The starting design was a 66-residue minibinder that laid two helices against the probable chemoreceptor glutamine deamidase CheD from Gammaproteobacteria.

Target sequence: MRKPEHIIEIFLQPGELYFGDRYTRIRTLLGSCVSIVMWHREALIGGMCHYMLPTRKQHDGSPHQPDGRYADEALYMLLNEIKESGTKAREYRISLFGGGNMFGRPVRYEIGQQNIEAGLALLTAHRLPCHATHVGGEGHRNLIFDIWSGHIALRHVNPVQTPGRRNEASLS

Starting binder: SKERKDALYKLLEKIIDVFDALLKYYRRRARDAGDDKEEAEEANRIDIELFLIFDGVVQIFINLIN

This is the structural model for those sequences.
């Protein structure tokens, strides 16, 4: 479908999400954070989140305002938007992006990898497929989601190799 | 220890709140620039640089916690 003449452009920051219609473009920047993108091809609606952490440290079960910083709550919020739209989550194409390593070094707890694993596990727990992924690796991602077409433009910007970094010291 | 990890995690959440406020400020500044392309571009550049720094800080704290 062609780009509408007038669109709303949303810049999604960490912890935010947006659910929009065929006149919406959603943009975001992903380092170690992860976006779940959900698109309905028939209704031309969809949404995107930008979560930073897998889950809250404290969860006492009492009612509270959901917070899009956390993967489980971000997905809950997207599913609630879907419910309120009168569509079913199984009707959506679902993609997952981000979870990169900005420092390019292995660590015991890579938050990017943890966010990837959380997103995939949550989709599985909700019996939802993941139709496409572009996750992990080094660097950050620029993501554009056009709801009128379902098109996702992604640019993965890898770190420029720095002279004297790592392997030069170990050459023999 | 659990006490150290719990304290560091709470500190991380407060740091996230501070960066969230800064990102919202520069997003608002970019929005308020209207047709001033130079001001909008500068605000967006600062927003991107803050985001990358913020992402690094979160990763550092998670490694300290675990």
């Amino acid at each position: 479908m062609r780009k509408p003449e007038h669109i709303i452009e949303i810049f999604l920051q960490p912890g935010e999400l947006y659910f929009g219609d065929r006149y919406t473009r959603i943009r975001t920047l992903l380092g170690s954070c992860v976006s779940i993108v959900m698109w309905h091809r028939e209704a031309l609606i969809g949404g995107m989140c930008h979560y930073m952490l897998p889950t809250r440290k404290q969860h006492d079960g009492s009612p509270h305002q959901p917070d899009g910083r956390y993967a489980d709550e971000a997905l809950y919020m997207l599913l609630n938007e879907i419910k309120e739209s009168g569509t079913k989550a199984r009707e959506y194409r679902i993609s997952l992006f981000g979870g990169g390593n900005m420092f390019g070094r292995p660590v015991r707890y890579e938050i990017g990898q943890q966010n990837i694993e959380a997103g995939l596990a949550l989709l599985t727990a909700h019996r939802l497929p993941c139709h496409a992924t572009h996750v992990g690796g080094e660097g950050h991602r620029n993501l554009i989601f056009d709801i009128w077409s379902g098109h996702i433009a992604l640019r993965h910007v890898n770190p420029v190799q720095t002279p004297g970094r790592r392997n030069e010291a170990s050459l023999s | 220890s659990k006490e150290r990890k719990d304290a560091l995690y709470k500190l991380l959440e407060k740091i996230i709140d501070v960066f969230d406020a800064l990102l919202k400020y520069y997003r608002r500044r970019a929005r308020d620039a209207g047709d001033d392309k130079e001001e909008a571009e500068e605000a967006n550049r600062i927003d991107i640089e803050l985001f990358l720094i913020f992402d690094g800080v979160v990763q550092i704290f998670i490694n300290l916690i675990n």

The first helix made many of the polar contacts, including salt bridges from binder D17 to target R69 and from binder R27 to target E16. The second laid mostly hydrophobic side chains against target L29, F103 and I111, while its D55 hydrogen-bonded to target S32. Every structure and binding outcome here comes from computation, not from experiment.

## Step 1: L23K

Binder L23, in the first helix, rested against target P14 and hydrogen-bonded through its backbone to target Q13. With lysine there, predicted binding was unchanged, and the start remained the running best. The variant could not be placed reliably, but leucine seemed dispensable.

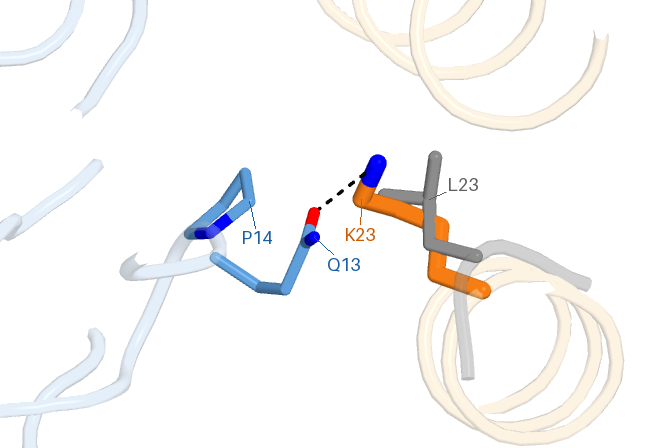
L23K beside target Q13 and P14, with the old side chain gray, the new one orange and target residues blue. Only one of the repeated predictions is pictured each time, with dashes for its possible hydrogen bonds; the description keeps to bonds found in a majority of the models.

## Step 2: N66Y

The binder's terminal N66, which lay against target Y109, became tyrosine. Computed binding held level, and the change was dropped. The tyrosine touched target Y109 and hydrogen-bonded to target K57, and its backbone bonded to target R108. Extra contacts may be worth little at a flexible chain end.

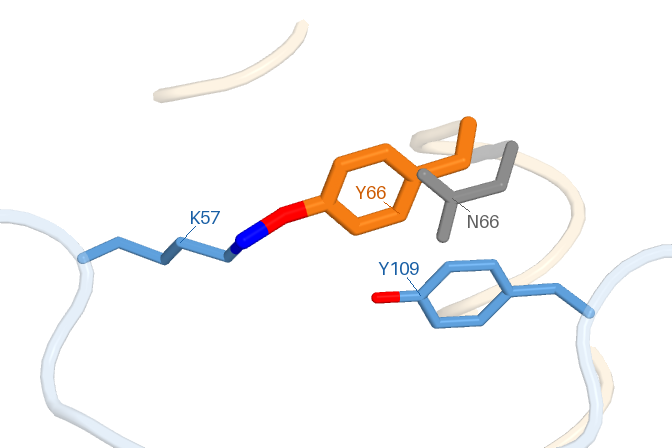
N66Y with target K57 and Y109.

## Step 3: R27T and D55H

Binder R27, which paired with target E16 and bonded to the backbone of target F11, became threonine. Binder D55, bonded to both side chain and backbone of target S32, became histidine. Predicted binding was weaker. No dependable structure emerged, and losing either polar anchor could have been responsible.

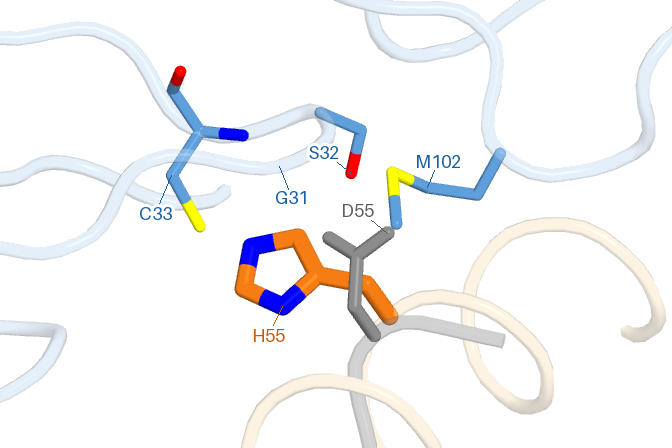
D55H near target G31, S32 and C33.

## Step 4: I16T and N66T

Threonine replaced both binder I16, which sat against target M52 and R69, and binder N66, beside target Y109. The calculation disfavored the pair and left its geometry uncertain. Lost hydrophobic contact at position 16 is plausible, though the changes were not separated.

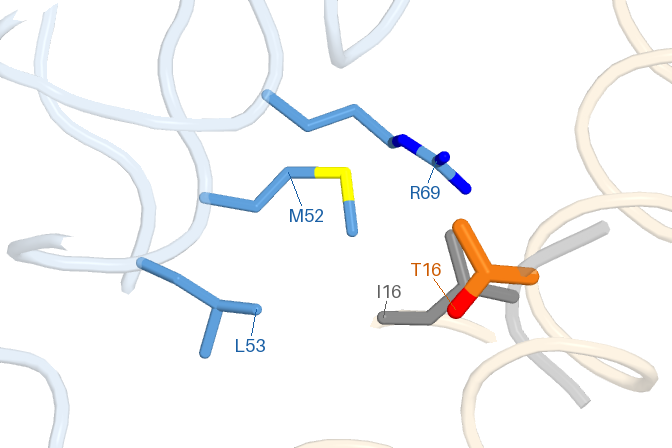
I16T with target M52, L53 and R69.

## Step 5: F51W

Binder F51, in the second helix, lay among target P14, L29, L30, G31 and H50. Tryptophan was neither superior nor inferior by the score and was not kept. Its placement was unresolved, but a larger ring apparently offered no advantage.

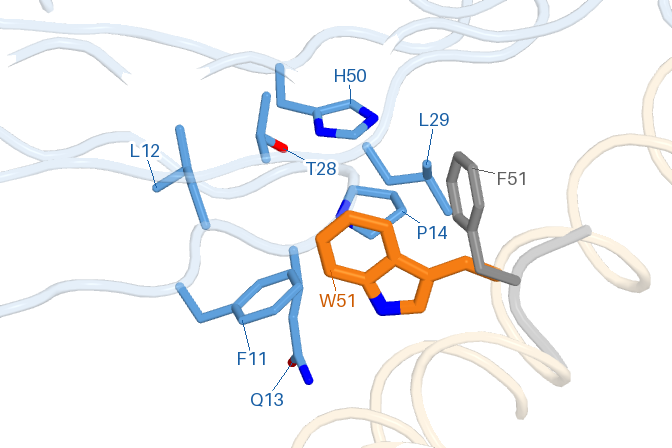
F51W among target F11, P14, L29 and H50.

## Step 6: R27F and D55L

Binder R27 and D55, the partners of target E16 and S32, were exchanged for phenylalanine and leucine. Computed binding went down. The model was too uncertain to read, but neither replacement can supply a salt bridge or side-chain hydrogen bond, which probably mattered.

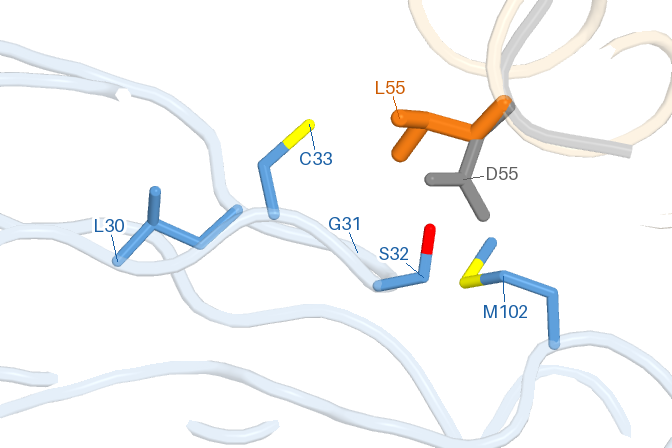
D55L beside target G31, S32 and M102.

## Step 7: D55S

Binder D55 alone, seated against the target loop at G31 and S32, was shortened to serine. Predicted binding was reduced. Although the new contacts were undetermined, this isolated the value of the aspartate, whose carboxylate likely holds the loop in a way a short hydroxyl side chain cannot.

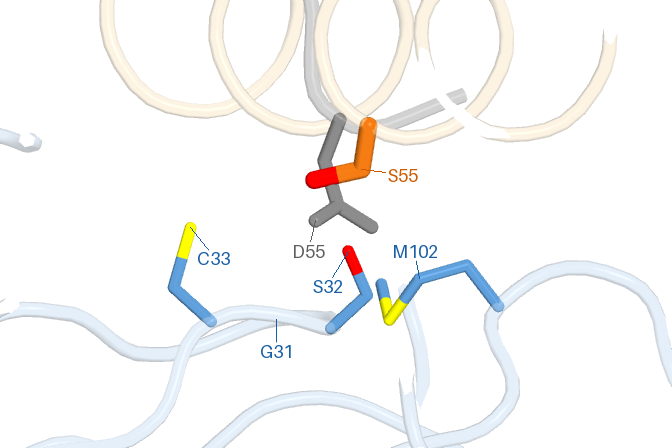
D55S with target G31, S32 and C33.

## Step 8: Q59L

Binder Q59, lying against target F103 and I111 from the second helix, became leucine. The variant was inferior by the score and had no trustworthy placement. Despite those hydrophobic neighbors, the position may need an amide to satisfy nearby polar groups.

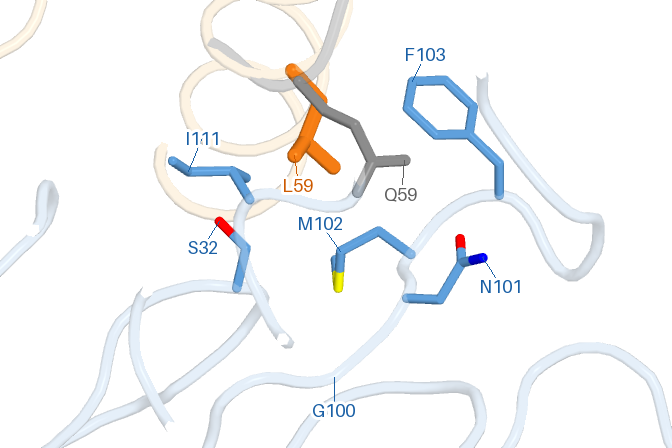
Q59L among target S32, F103 and I111.

## Step 9: E13M and K24V

In the first helix, binder E13, hydrogen-bonded to target Y70, became methionine, and binder K24, which grazed target Q13 and E16, became valine. Predicted binding stayed about the same, and neither was retained. The contacts were unclear, but neither charge appeared essential.

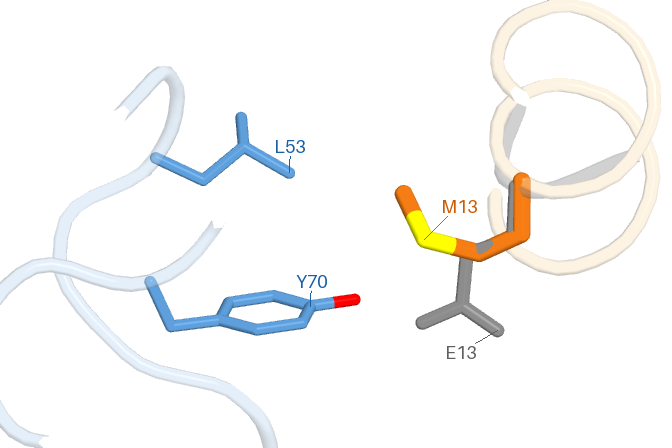
E13M near target L53 and Y70.

## Step 10: N66R

Arginine replaced binder N66, next to target Y109. This was disfavored by the calculation, which gave no reliable structure. Since tyrosine had been tolerated here and had reached target K57 and R108, repulsion from those positive residues is a possible cause.

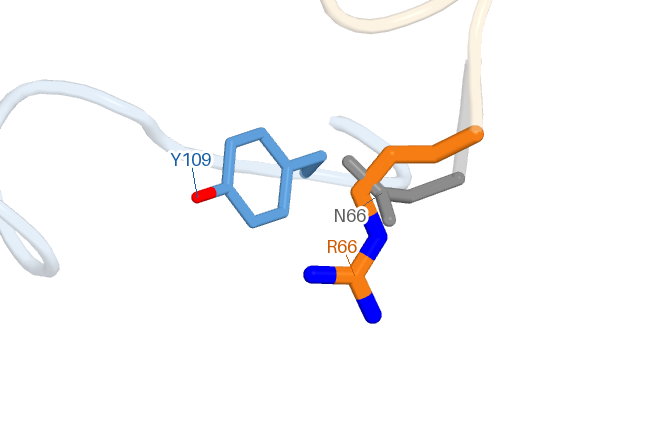
N66R beside target Y109.

## Step 11: F51I

Binder F51, whose ring contacted target P14, L29 through G31, and H50, became isoleucine. Predicted binding was stronger, and this variant became the running best. Isoleucine kept target P14 and L29, gave up the others and reached target F11. Binder R27 also gained a hydrogen bond to target Q13, and binder L52 met target L29. The smaller, branched side chain may have let its neighbors settle closer.

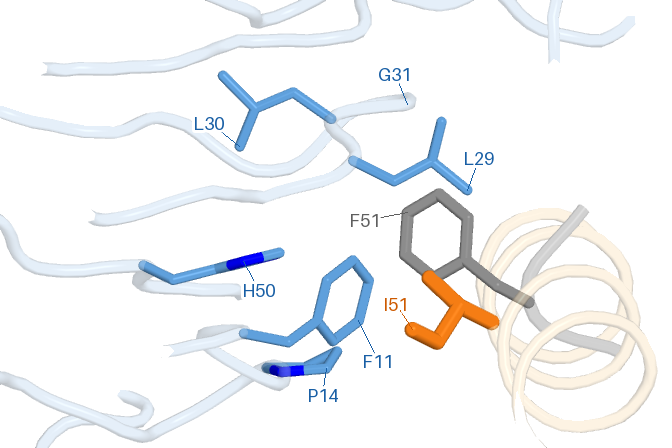
F51I with target F11, P14 and L29.

## Step 12: R27V

Valine replaced binder R27, which now bonded to target F11 and Q13 as well as pairing with target E16. Computed binding went down. The variant's position was uncertain, but a short hydrocarbon presumably could not stand in for arginine's reach and charge.

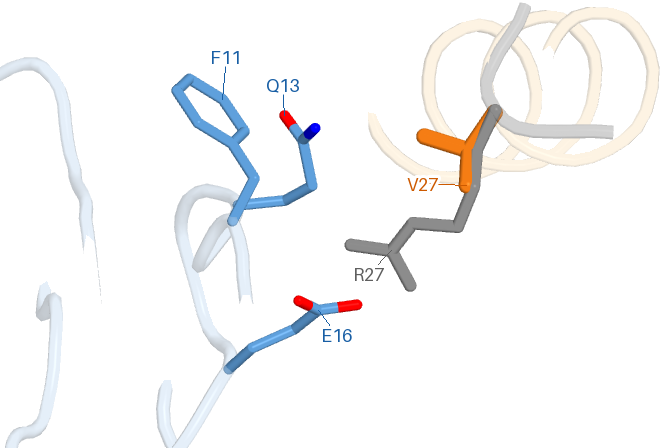
R27V facing target F11, Q13 and E16.

## Step 13: D47R

Binder D47, a second-helix residue hydrogen-bonded to target Q13, became arginine. Predicted binding was greatly improved, and the change joined F51I in the running best. Arginine also bonded to target Q13, while binder L23 and R27 lost their hydrogen bonds to it and binder I48 met target F11. These shifts do not explain so large a gain, though a positive charge may better suit the region around target E16.

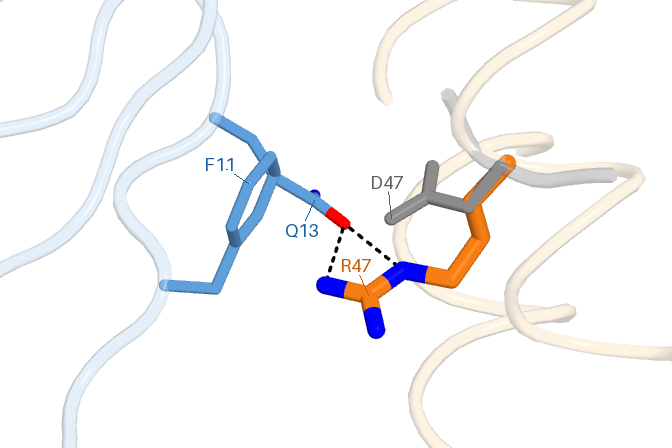
D47R with target F11 and Q13.

## Step 14: E13W and I62W

Tryptophans replaced binder E13, bonded to target Y70, and binder I62, nestled against target L53, Y109 and I111. The pair was inferior to the running best by the score. Binder W13 only brushed target Y70, while binder W62 kept the old contacts and added target Q114. Methionine had been tolerated at position 13, so awkward bulk at either site seems likelier than the lost bond alone.

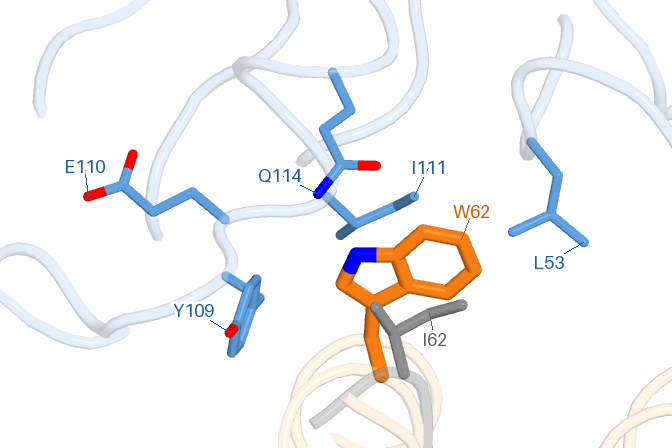
I62W among target L53, Y109, I111 and Q114.

## Step 15: I16E and R27V

Binder I16, against target M52 and R69, became glutamate, and binder R27, still paired with target E16, became valine. Predicted binding was much weaker, with no credible arrangement of the complex. R27V alone had cost less in an earlier background, suggesting that a charge against target M52 added to the harm.

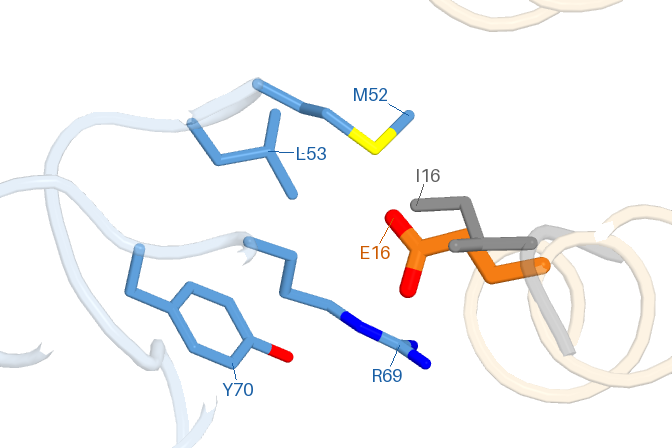
I16E, laid onto the earlier design's pose, near target M52 and R69.

## Step 16: L52F

Binder L52, touching target strand residues L29 and H140, was enlarged to phenylalanine. Predicted binding was essentially unchanged, so leucine stayed. The ring kept both partners and added target M102, N167 and A169. Binder I48 traded target F11 for A169, and binder V58 met target I111. The contacts do not explain why a wider footprint brought no benefit.

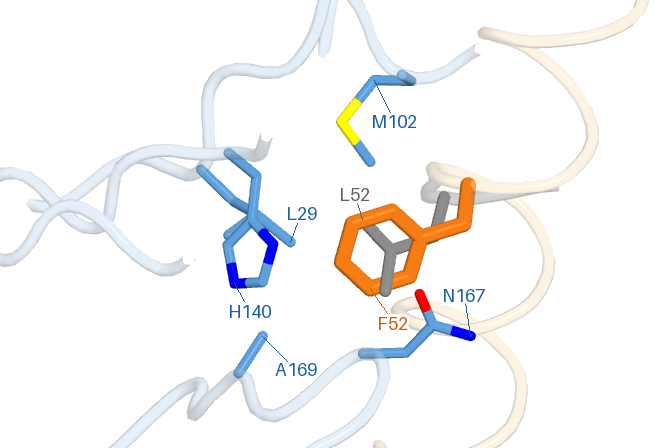
L52F among target L29, M102, H140 and A169.

## Step 17: E13M and Q59N

Binder E13, the partner of target Y70, became methionine. Binder Q59, which touched target F103 and now bonded to the backbone of target Y109 and I111, became asparagine. The calculation showed no preference, and the running best stood. Methionine skimmed target L53, R69 and Y70, while asparagine kept target F103 and bonded to target S32. Set beside Q59L, this suggests that position 59 benefits from an amide.

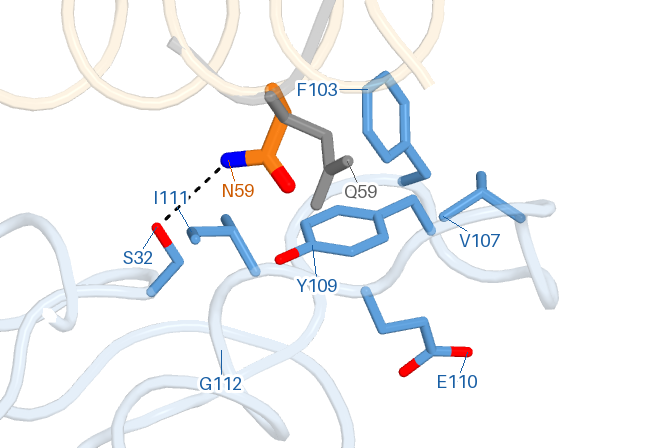
Q59N with target S32, F103, Y109 and I111.

## Step 18: L52F and F54Q

Binder L52, against target L29 and H140, became phenylalanine, while binder F54, against target M52, became glutamine. Computed binding went up, and both changes entered the running best. Binder F52 contacted target L29, M102, H140 and A169, and binder Q54 still lay against target M52. Binder L23 and I48 lost touch with target Q13 and F11, respectively. Because L52F alone had been neutral, F54Q appears to have made the difference, by itself or in combination. Removing one ring may have helped the helix accommodate another.

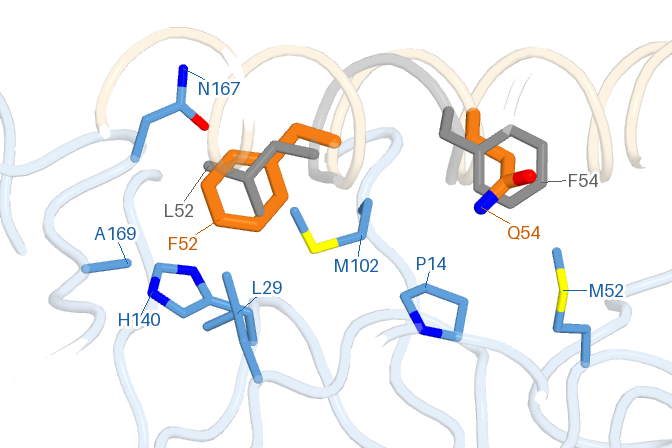
L52F and F54Q with target L29, M52, M102 and H140.

## Step 19: K2R and Y9W

Binder K2, which had no lasting target contact, became arginine. Binder Y9, which bonded to the backbone of target T55 and leaned on target K57, became tryptophan. Predicted binding was unchanged, and neither was adopted. The arginine remained unengaged, while tryptophan lost the hydrogen bond and lay against target L53 and K57. Binder D6 also lost its salt bridge to target K57, so added packing may have merely offset polar losses.

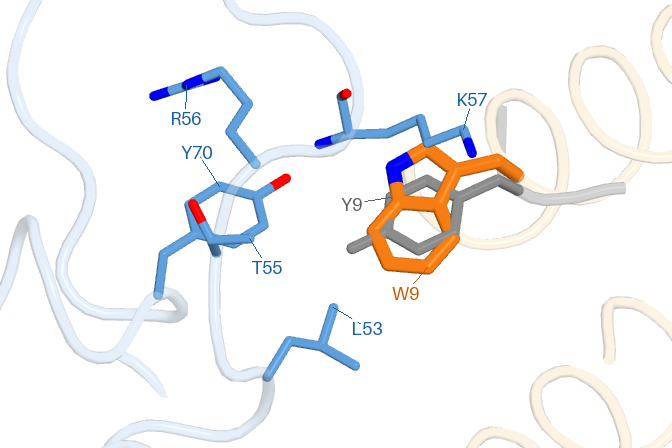
Y9W near target L53, T55 and K57.

## The best design and what the target wants

The best design overall carried D47R, F51I, L52F and F54Q, and its predicted binding was far stronger than that of the start, with a confidently modelled interface.

Final binder: SKERKDALYKLLEKIIDVFDALLKYYRRRARDAGDDKEEAEEANRIRIELIFIQDGVVQIFINLIN

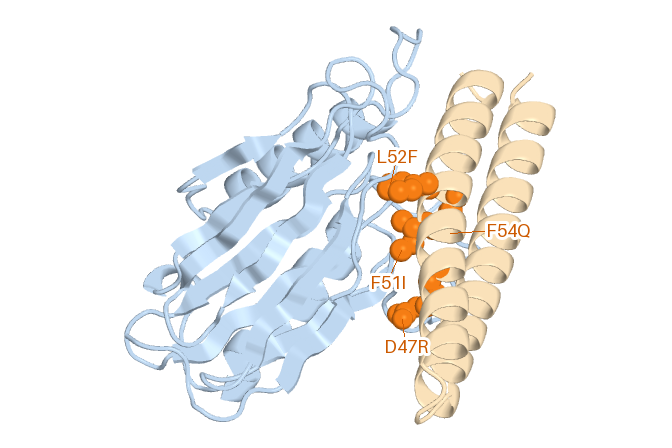
The final complex, with the target pale blue, the binder pale orange and the side chains that differ from the start as orange spheres.

The predictions favor a binder with polar anchors set among fitted hydrophobic contacts. The best-supported anchors are binder D55 at target S32, binder R27 opposite target E16, and an amide at binder position 59 near the backbone of target Y109 and I111. At binder position 47, beside target Q13, arginine is strongly preferred to aspartate.

For packing, the calculation favors isoleucine over an aromatic ring at binder position 51, against target F11 and P14. It favors binder F52, against target L29, M102 and H140, when accompanied by binder Q54. Binder I16 and I62 seem best kept aliphatic, although both were varied only alongside other changes, and binder positions 9, 13, 23 and 24 allow some latitude. The predictions argue against stripping the anchors of their polar groups, placing arginine at the binder's C-terminus, or adding bulk simply to touch more of the target.